Mutations in a minibinder against a Cryptodira C-type lectin domain-containing protein

The target is a C-type lectin domain-containing protein from Cryptodira.

Target sequence: LVSFFFSVMAFKTQQSCPPPRPDSCADGWIGYKGKCYYFTEAEGNWTYSRSRCSALGASLAGIDTKQDLDFMLRYKGTTDPWIGLQRGTDREWKWVNGTKFNLLFEVRGDADCAYLKETAVSASRCYIMRSWICNKPYASSTEGRFTQTH

Starting binder sequence: LIALVEYILRNYPDIDPAVRAMMEELLIHYKIDYAAYQENPDMPPEDIERLRETRGFLERMAARILAQ

Co-folded model of the target and the binder:
């Protein structure tokens, strides 16, 4: 192992390339209904959060169903993390992939970036520092844990 | 705090650009909120809490940069 670029760190970022786990999500990611979720401890503004998720091959979390929302609200614990929903000057909410928000849930508050608060989705000024949630589809969910033995 | 953050932004060119952008934006809002507080210390509690939170993030980011 060439240590000049790894000499200073535990190699989680390099040695933990997201190989399939038995549940089809890498270590540190939580699987739920076909998606892997990463709940950060780090904090950043909305734009920073979006870019960090993209760097991991994921997106700032999208929510397709009420069940997905309920899962995220339960798993976030006491944090109030950013999600991938934002609006611009037209005041229309859009997911990070550009899709218009279909009013799956109410977003409380008068600001332009959405986050999860207690039991609901709320809006906050986009420059506020929060943890965030990334998600992505299962990467390579070909088989269960017997694939790992090969 | 303002002077320290401005010093760091001017004199630490190797800051991760994304972190630099966050510090710059936070500093802008902190300056506005701090000036408003100096003019009216009885500003709403939520605005005071935002000022306090923004200060805390700037302090922590500055400390991490200076410790490197």
């Amino acid at each position: 192992l060439v240590s000049f670029f790894f000499s200073v760190m535990a190699f989680k970022t390099q040695q933990s390339c997201p190989p399939p786990r038995p549940d089809s999500c890498a270590d540190g990611w939580i699987g739920y209904k076909g998606k892997c979720y990463y709940f950060t401890e780090a904090e950043g503004n909305w734009t920073y959060s979006r870019s960090r998720c993209s760097a991991l091959g994921a997106s700032l979390a999208g929510i397709d169903t009420k069940q997905d929302l309920d899962f995220m609200l339960r798993y976030k614990g006491t944090t109030d993390p950013w999600i991938g929903l934002q609006r611009g000057t037209d005041r229309e909410w859009k997911w990070v992939n550009g899709t218009k928000f279909n009013l799956l849930f109410e977003v409380r508050g008068d600001a332009d970036c959405a986050y999860l608060k207690e039991t609901a989705v709320s809006a906050s000024r986009c420059y506020i520092m929060r943890s965030w949630i990334c998600n992505k589809p299962y990467a390579s969910s070909t088989e269960g844990r017997f694939t790992q033995t090969h | 705090l303002i002077a320290l953050v401005e010093y760091i932004l001017r004199n630490y060119p190797d800051i991760d650009p994304a972190v630099r952008a966050m510090m710059e934006e936070l500093l802008i809002h902190y300056k506005i909120d701090y000036a408003a507080y100096q003019e009216n210390p009885d500003m709403p509690p939520e605005d005071i809490e935002r000022l306090r939170e923004t200060r805390g993030f700037l302090e922590r980011m500055a400390a991490r940069i200076l410790a490197q």

All structures and binding effects described here are computed, and none has been measured.

Design 1. R50N replaces an arginine in binder helix 3 that rests against target Arg125 and Ile128. The variant shows a predicted gain in affinity over the starting binder. Asn50 keeps the contact with Arg125. Elsewhere, binder Asp47 and Glu53 form salt bridges with target Arg125 and Arg130, and binder Leu26 meets target Tyr127. Removing a positive charge from beside Arg125 probably relieves repulsion and lets the binder's acidic groups engage. R50N is carried forward.

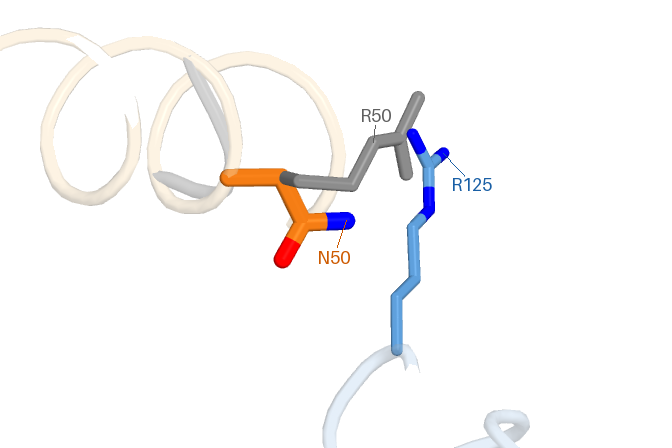
R50N near target Arg125, with the earlier binder overlaid on the new pose, the old side chain in gray, the new one in orange and target residues in blue. Here and below, any dashes link polar atoms that lie close in one sampled model; some don't hold up in repeat predictions, and the text doesn't count them.

Design 2. H29F changes a histidine in binder helix 2 that lies against target Tyr127. Predicted binding is impaired relative to the best design so far. Phe29 touches the same tyrosine, so the contacts do not explain the loss. The smaller, polar histidine ring may simply fit better.

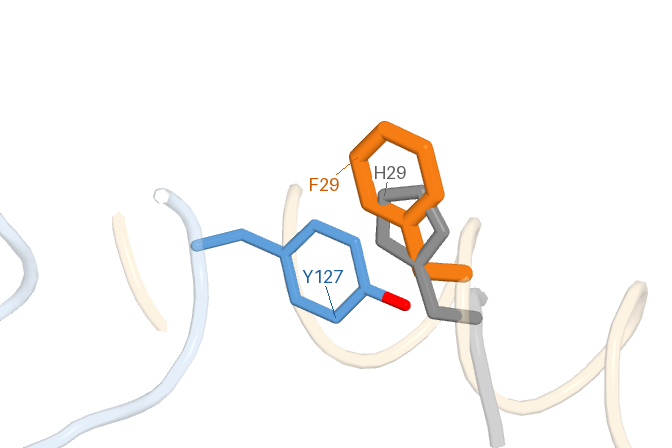
H29F beside target Tyr127.

Design 3. D33P replaces an aspartate in binder helix 2 that forms a salt bridge with target Arg125. The calculations indicate that the mutation disfavors complex formation. Pro33 has no lasting contact with the target, and the surrounding interactions rearrange. Binder Asp47 loses its bridge to Arg125, binder Glu53 switches from target Arg130 to Arg125, binder Asn50 hydrogen-bonds to Arg125, and binder Leu26 leaves target Tyr127. Proline cannot donate a backbone hydrogen bond, so a distorted helix is a likely cause.

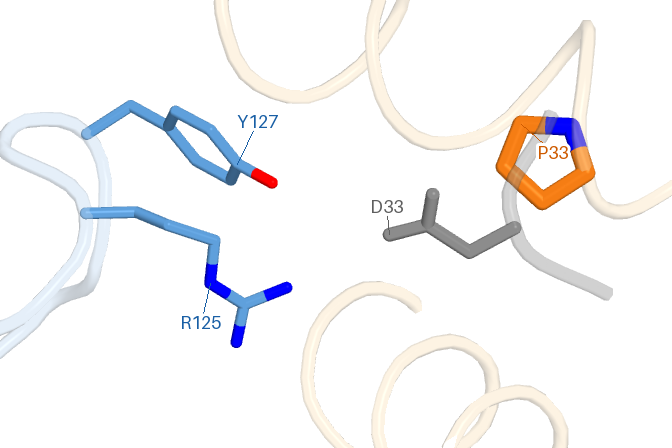
D33P with target Arg125 and Tyr127.

Design 4. E49D shortens a glutamate in binder helix 3 that pairs with Lys117 on a target strand. The mutation has no net effect on predicted binding and is not kept. Asp49 no longer reaches the lysine, while binder Glu46 gains a hydrogen bond to the backbone of target Asp110. Binder Ala18 loses contact with target Tyr48, and binder Met22 with target Gly44 and Asn45. The Lys117 bridge appears dispensable, or else the new bond compensates for it.

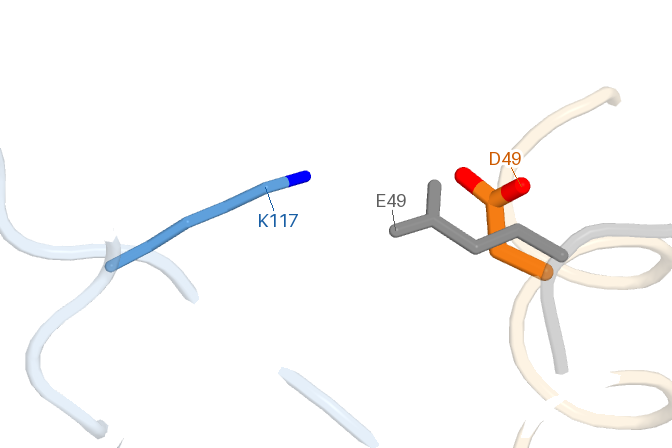
E49D near target Lys117.

Design 5. E46N alters a glutamate in binder helix 3 that only grazes Asp110 in a target loop. The computed result is a loss in affinity. Asn46 brushes target Gly109 instead, and binder Ala18 and Met22 lose the same contacts as in design 4. Since those losses were tolerated there, the contacts offer no clear explanation.

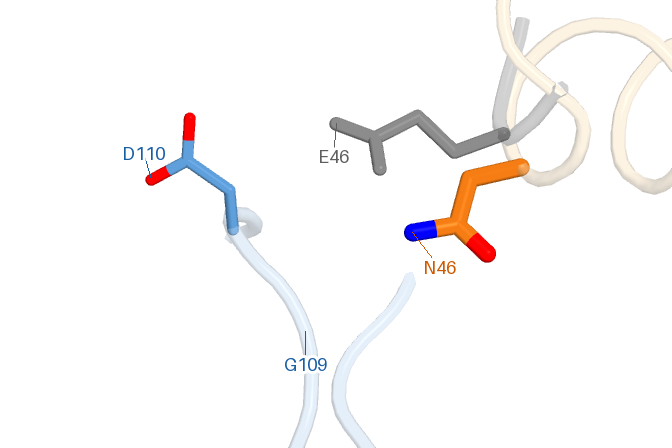
E46N beside target Gly109 and Asp110.

Design 6. R60M replaces an arginine in binder helix 3 that forms a salt bridge with target Glu43. Predicted binding is severely impaired, and the binder can no longer be placed reliably on the target. Methionine is long and flexible but uncharged, which suggests that the charge pair with Glu43 helps anchor this end of the helix.

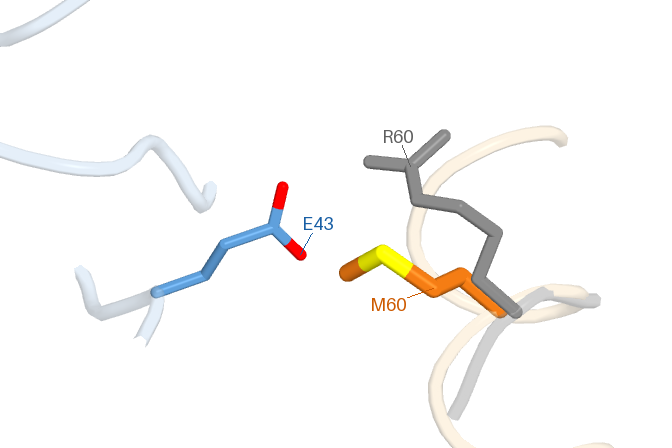
R60M near target Glu43, with the variant overlaid on the earlier pose.

Design 7. H29W puts tryptophan in place of the binder histidine that contacts target Tyr127. In the calculations, the mutation strongly disfavors complex formation and leaves no dependable binding pose. Together with H29F, this suggests that the space beside Tyr127 accommodates larger, more hydrophobic rings poorly, with the largest ring costing the most.

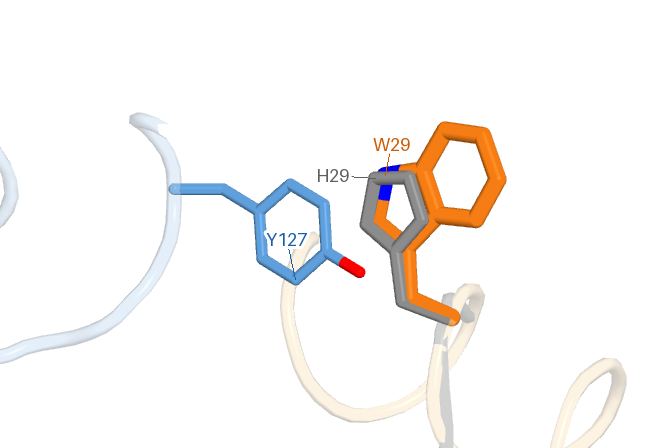
H29W beside target Tyr127, with the variant overlaid on the earlier pose.

Design 8. E39A changes a glutamate in binder helix 2 that has no persistent contact with the target. Predicted binding is enhanced. Ala39 also stays clear of the target, and binder Ala18 and Met22 again lose their contacts with target Tyr48 and with Gly44 and Asn45, respectively. The contacts do not account for the gain, although alanine's preference for helices could act indirectly. The best design so far becomes E39A+R50N.

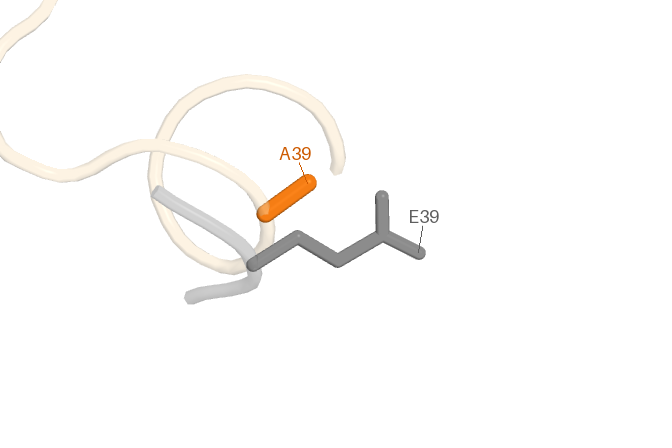
E39A, with no target residue close enough to be drawn.

Design 9. E46M replaces binder Glu46, which now lightly touches target Gly109, Asp110, Ala111 and Ala123. The variant shows a predicted loss in affinity. Met46 sits more firmly against Asp110 and Ala111, so closer contact alone brings no benefit. A nonpolar side chain may be a poor partner for the loop's backbone and acidic group.

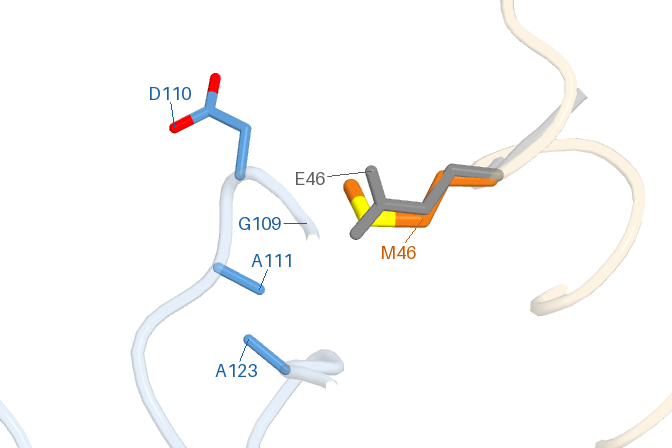
E46M with target Gly109, Asp110, Ala111 and Ala123.

Design 10. N50G removes the side chain of binder Asn50, which lies against target Arg125 and Ile128. Modelled binding is greatly impaired, and the pose becomes uncertain. Glycine, like asparagine, avoids repelling Arg125, but it offers no side chain to fill the space and tends to destabilize helices. Either effect could explain the loss.

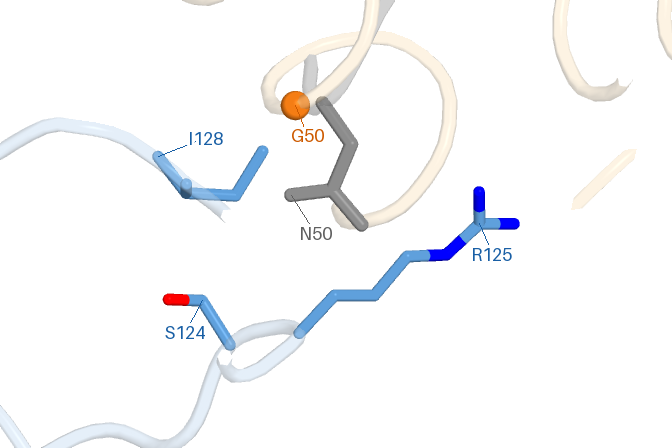
N50G with target Ser124, Arg125 and Ile128.

Design 11. E53K reverses the charge of a glutamate in binder helix 3 that bridges to target Arg130, contacts Ile128 and lies near the like-charged Asp80. The calculations indicate that complex formation is disfavored. Lys53 still contacts Ile128 but places a positive charge beside Arg130, and binder Phe57 loses contact with target Glu43. Turning attraction to Arg130 into repulsion probably outweighs any relief near Asp80.

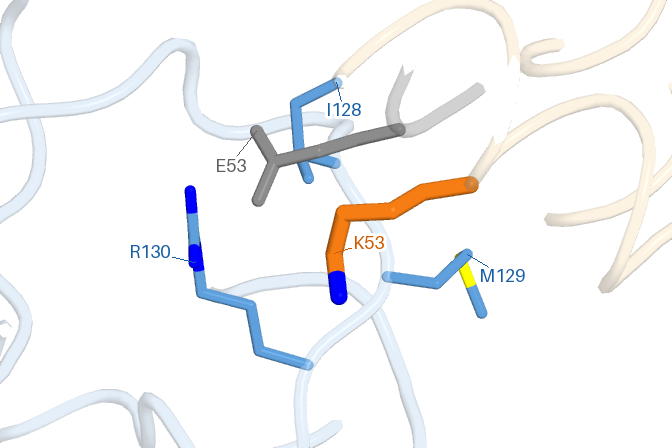
E53K with target Ile128, Met129 and Arg130.

Design 12. D33N neutralizes binder Asp33, which here both pairs with target Arg125 and hydrogen-bonds to Tyr127. There is no net effect on predicted binding, and the mutation is not adopted. Asn33 gives up the salt bridge but keeps the hydrogen bond. Binder Ala18 and Met22 regain their lost contacts, and binder Glu53 is no longer close to target Asp80. The charge at position 33 thus seems optional, which supports a backbone explanation for D33P.

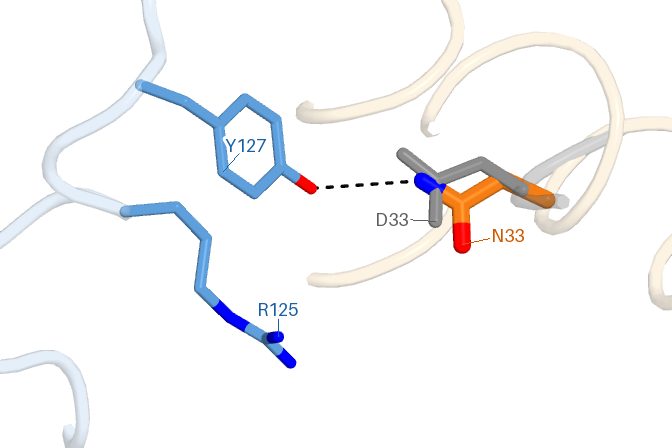
D33N with target Arg125 and Tyr127.

Design 13. E46Q substitutes an amide of similar size for binder Glu46, which skims target Gly109, Asp110, Ala111 and Ala123. The prediction is a loss in affinity. Gln46 hydrogen-bonds to the backbone of Asp110 and Ala123, so the contacts, which look more favorable, do not explain the result. Every replacement so far removes the negative charge, which may matter at longer range or within the binder.

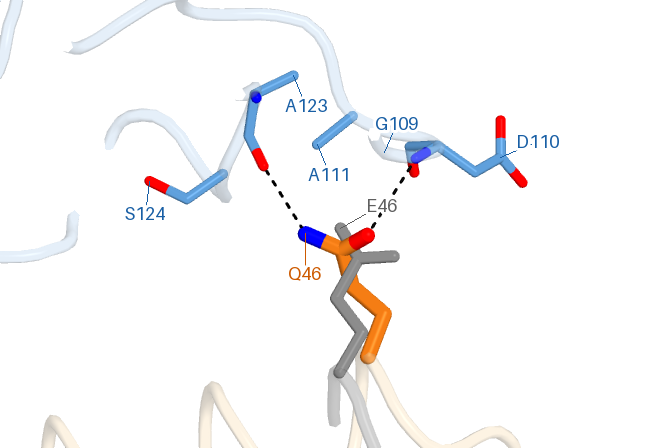
E46Q with target Gly109, Asp110, Ala111, Ala123 and Ser124.

Design 14. R60Y places tyrosine where binder Arg60 pairs with target Glu43. Predicted binding is severely impaired, and no reliable pose emerges. Tyrosine can donate a hydrogen bond but, like methionine, has no positive charge. The two results together point to the salt bridge as the feature that matters.

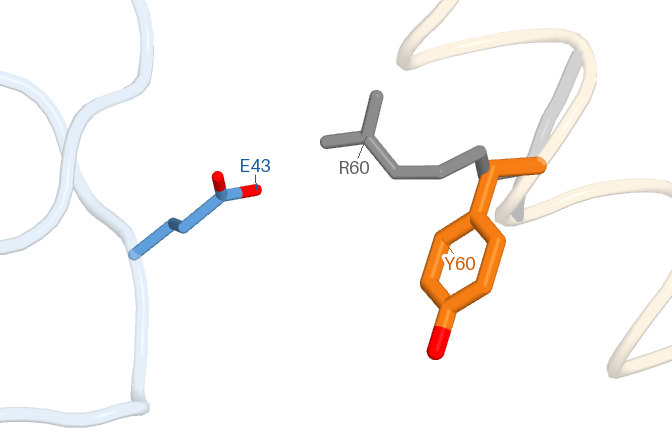
R60Y near target Glu43, with the variant overlaid on the earlier pose.

Design 15. T54V changes a threonine in binder helix 3 that makes only glancing contact with target Tyr127 and Ile128. The calculations indicate that the mutation is neutral toward complex formation, and it is not retained. Val54 settles against Tyr127, and binder Glu53 is no longer near target Asp80. Exchanging a hydroxyl for a methyl group preserves the shape, and the added nonpolar contact appears to contribute little.

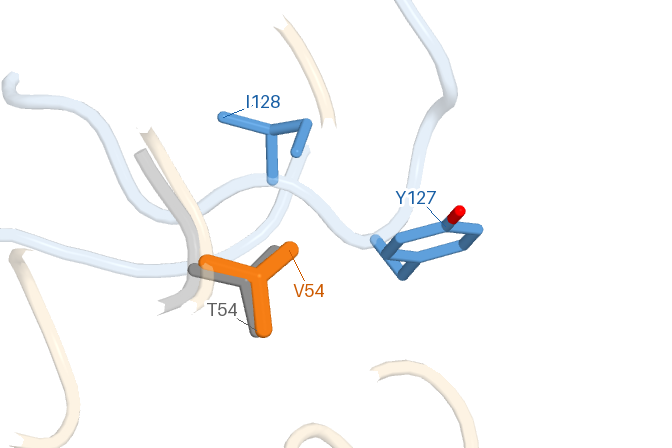
T54V with target Tyr127 and Ile128.

Design 16. E46N is introduced again, now in the binder carrying E39A+R50N, where Glu46 lightly touches target Gly109, Asp110, Ala111 and Ala123. Predicted binding is strongly impaired, a larger drop than in design 5. Asn46 holds no stable contact with the target. Asparagine loses both the charge and the reach of glutamate, which may be why it fares worse than methionine or glutamine in this background.

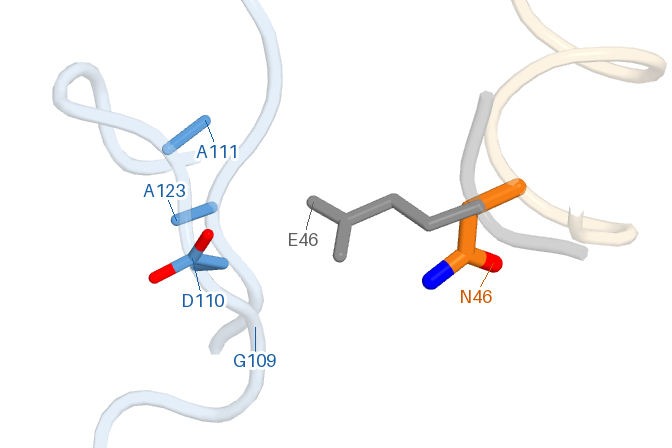
E46N with target Gly109, Asp110, Ala111 and Ala123.

Design 17. F57N replaces a phenylalanine in binder helix 3 that rests on target Glu43 and Met129. The variant shows a large predicted gain in affinity. Asn57 stays against Met129 and adds a hydrogen bond to its backbone. Binder Ala18 and Met22 recover their contacts with target Tyr48, Gly44 and Asn45, and binder Glu53 is no longer close to target Asp80. Hydrogen bonds from binder Glu25 to target Asn45 and from binder Asp33 to target Tyr127 are lost. The small amide probably satisfies a backbone group that phenylalanine cannot, while removing a hydrophobic ring from beside charged Glu43. F57N is carried forward.

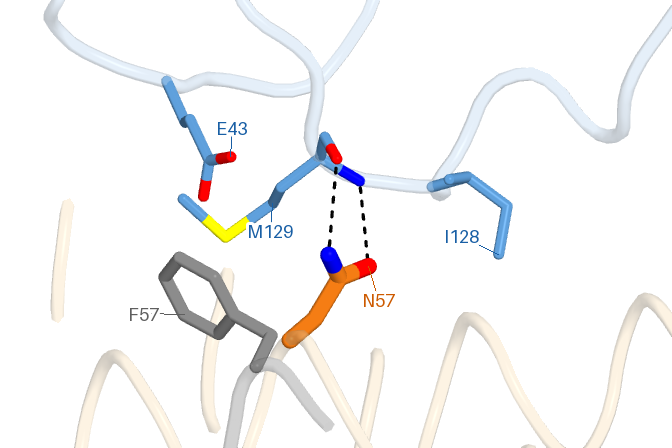
F57N with target Glu43, Ile128 and Met129.

Design 18. T54M lengthens binder Thr54, which is in marginal contact with target Tyr127 and Ile128. Predicted binding is preserved at about the level of the best design so far, and the mutation is not kept. Met54 lies against Tyr127, as valine did. The position appears to accept nonpolar side chains of different lengths without gaining from them.

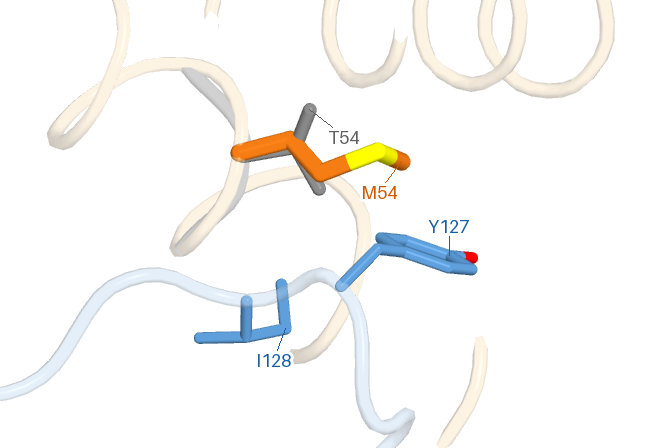
T54M with target Tyr127 and Ile128.

The best design overall is design 17, E39A+R50N+F57N. It has a confidently modelled interface and is predicted to bind far better than the starting binder.

Final binder sequence: LIALVEYILRNYPDIDPAVRAMMEELLIHYKIDYAAYQANPDMPPEDIENLRETRGNLERMAARILAQ

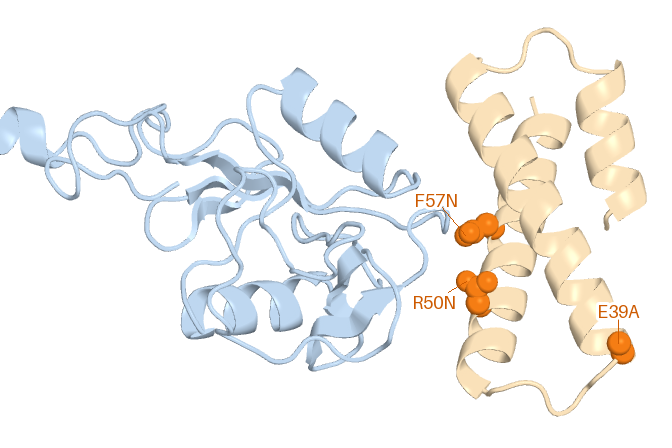
The final complex, with the target in pale blue, the binder in pale orange and the side chains that differ from the start as orange spheres.

The predictions favor a binder that covers the target loop from Arg125 to Arg130 with two helices and matches the charges around it. In the final model, binder Leu26, Glu25 and His29 surround target Tyr127, while binder Met22, Leu26 and Met61 cover target Met129. Binder Ala18 and Met22 also reach target Tyr48. Of these binder positions only 29 was varied, and there histidine is preferred to larger aromatic rings.

Along helix 3, the predictions favor small polar side chains at two positions. Asn57 bonds to the backbone of target Met129, and Asn50, which hydrogen-bonds to target Tyr127 in the final model, avoids placing a positive charge beside target Arg125. Position 60 calls for a positive charge facing target Glu43, a pairing that binder Arg64 also makes. Acidic residues suit the target's arginines, with binder Glu53 facing Arg130 and binder Asp47 facing Arg125. Glutamate is preferred at binder position 46, despite lying near target Asp110, and alanine at position 39, although the contacts explain neither preference.

Binder positions 33, 49 and 54 tolerate the modest substitutions tried, without predicted benefit. The changes to avoid are proline at 33, glycine at 50, a positive charge at 50 or 53, bulky aromatic rings at 29 or 57, and loss of the charge at 46 or 60.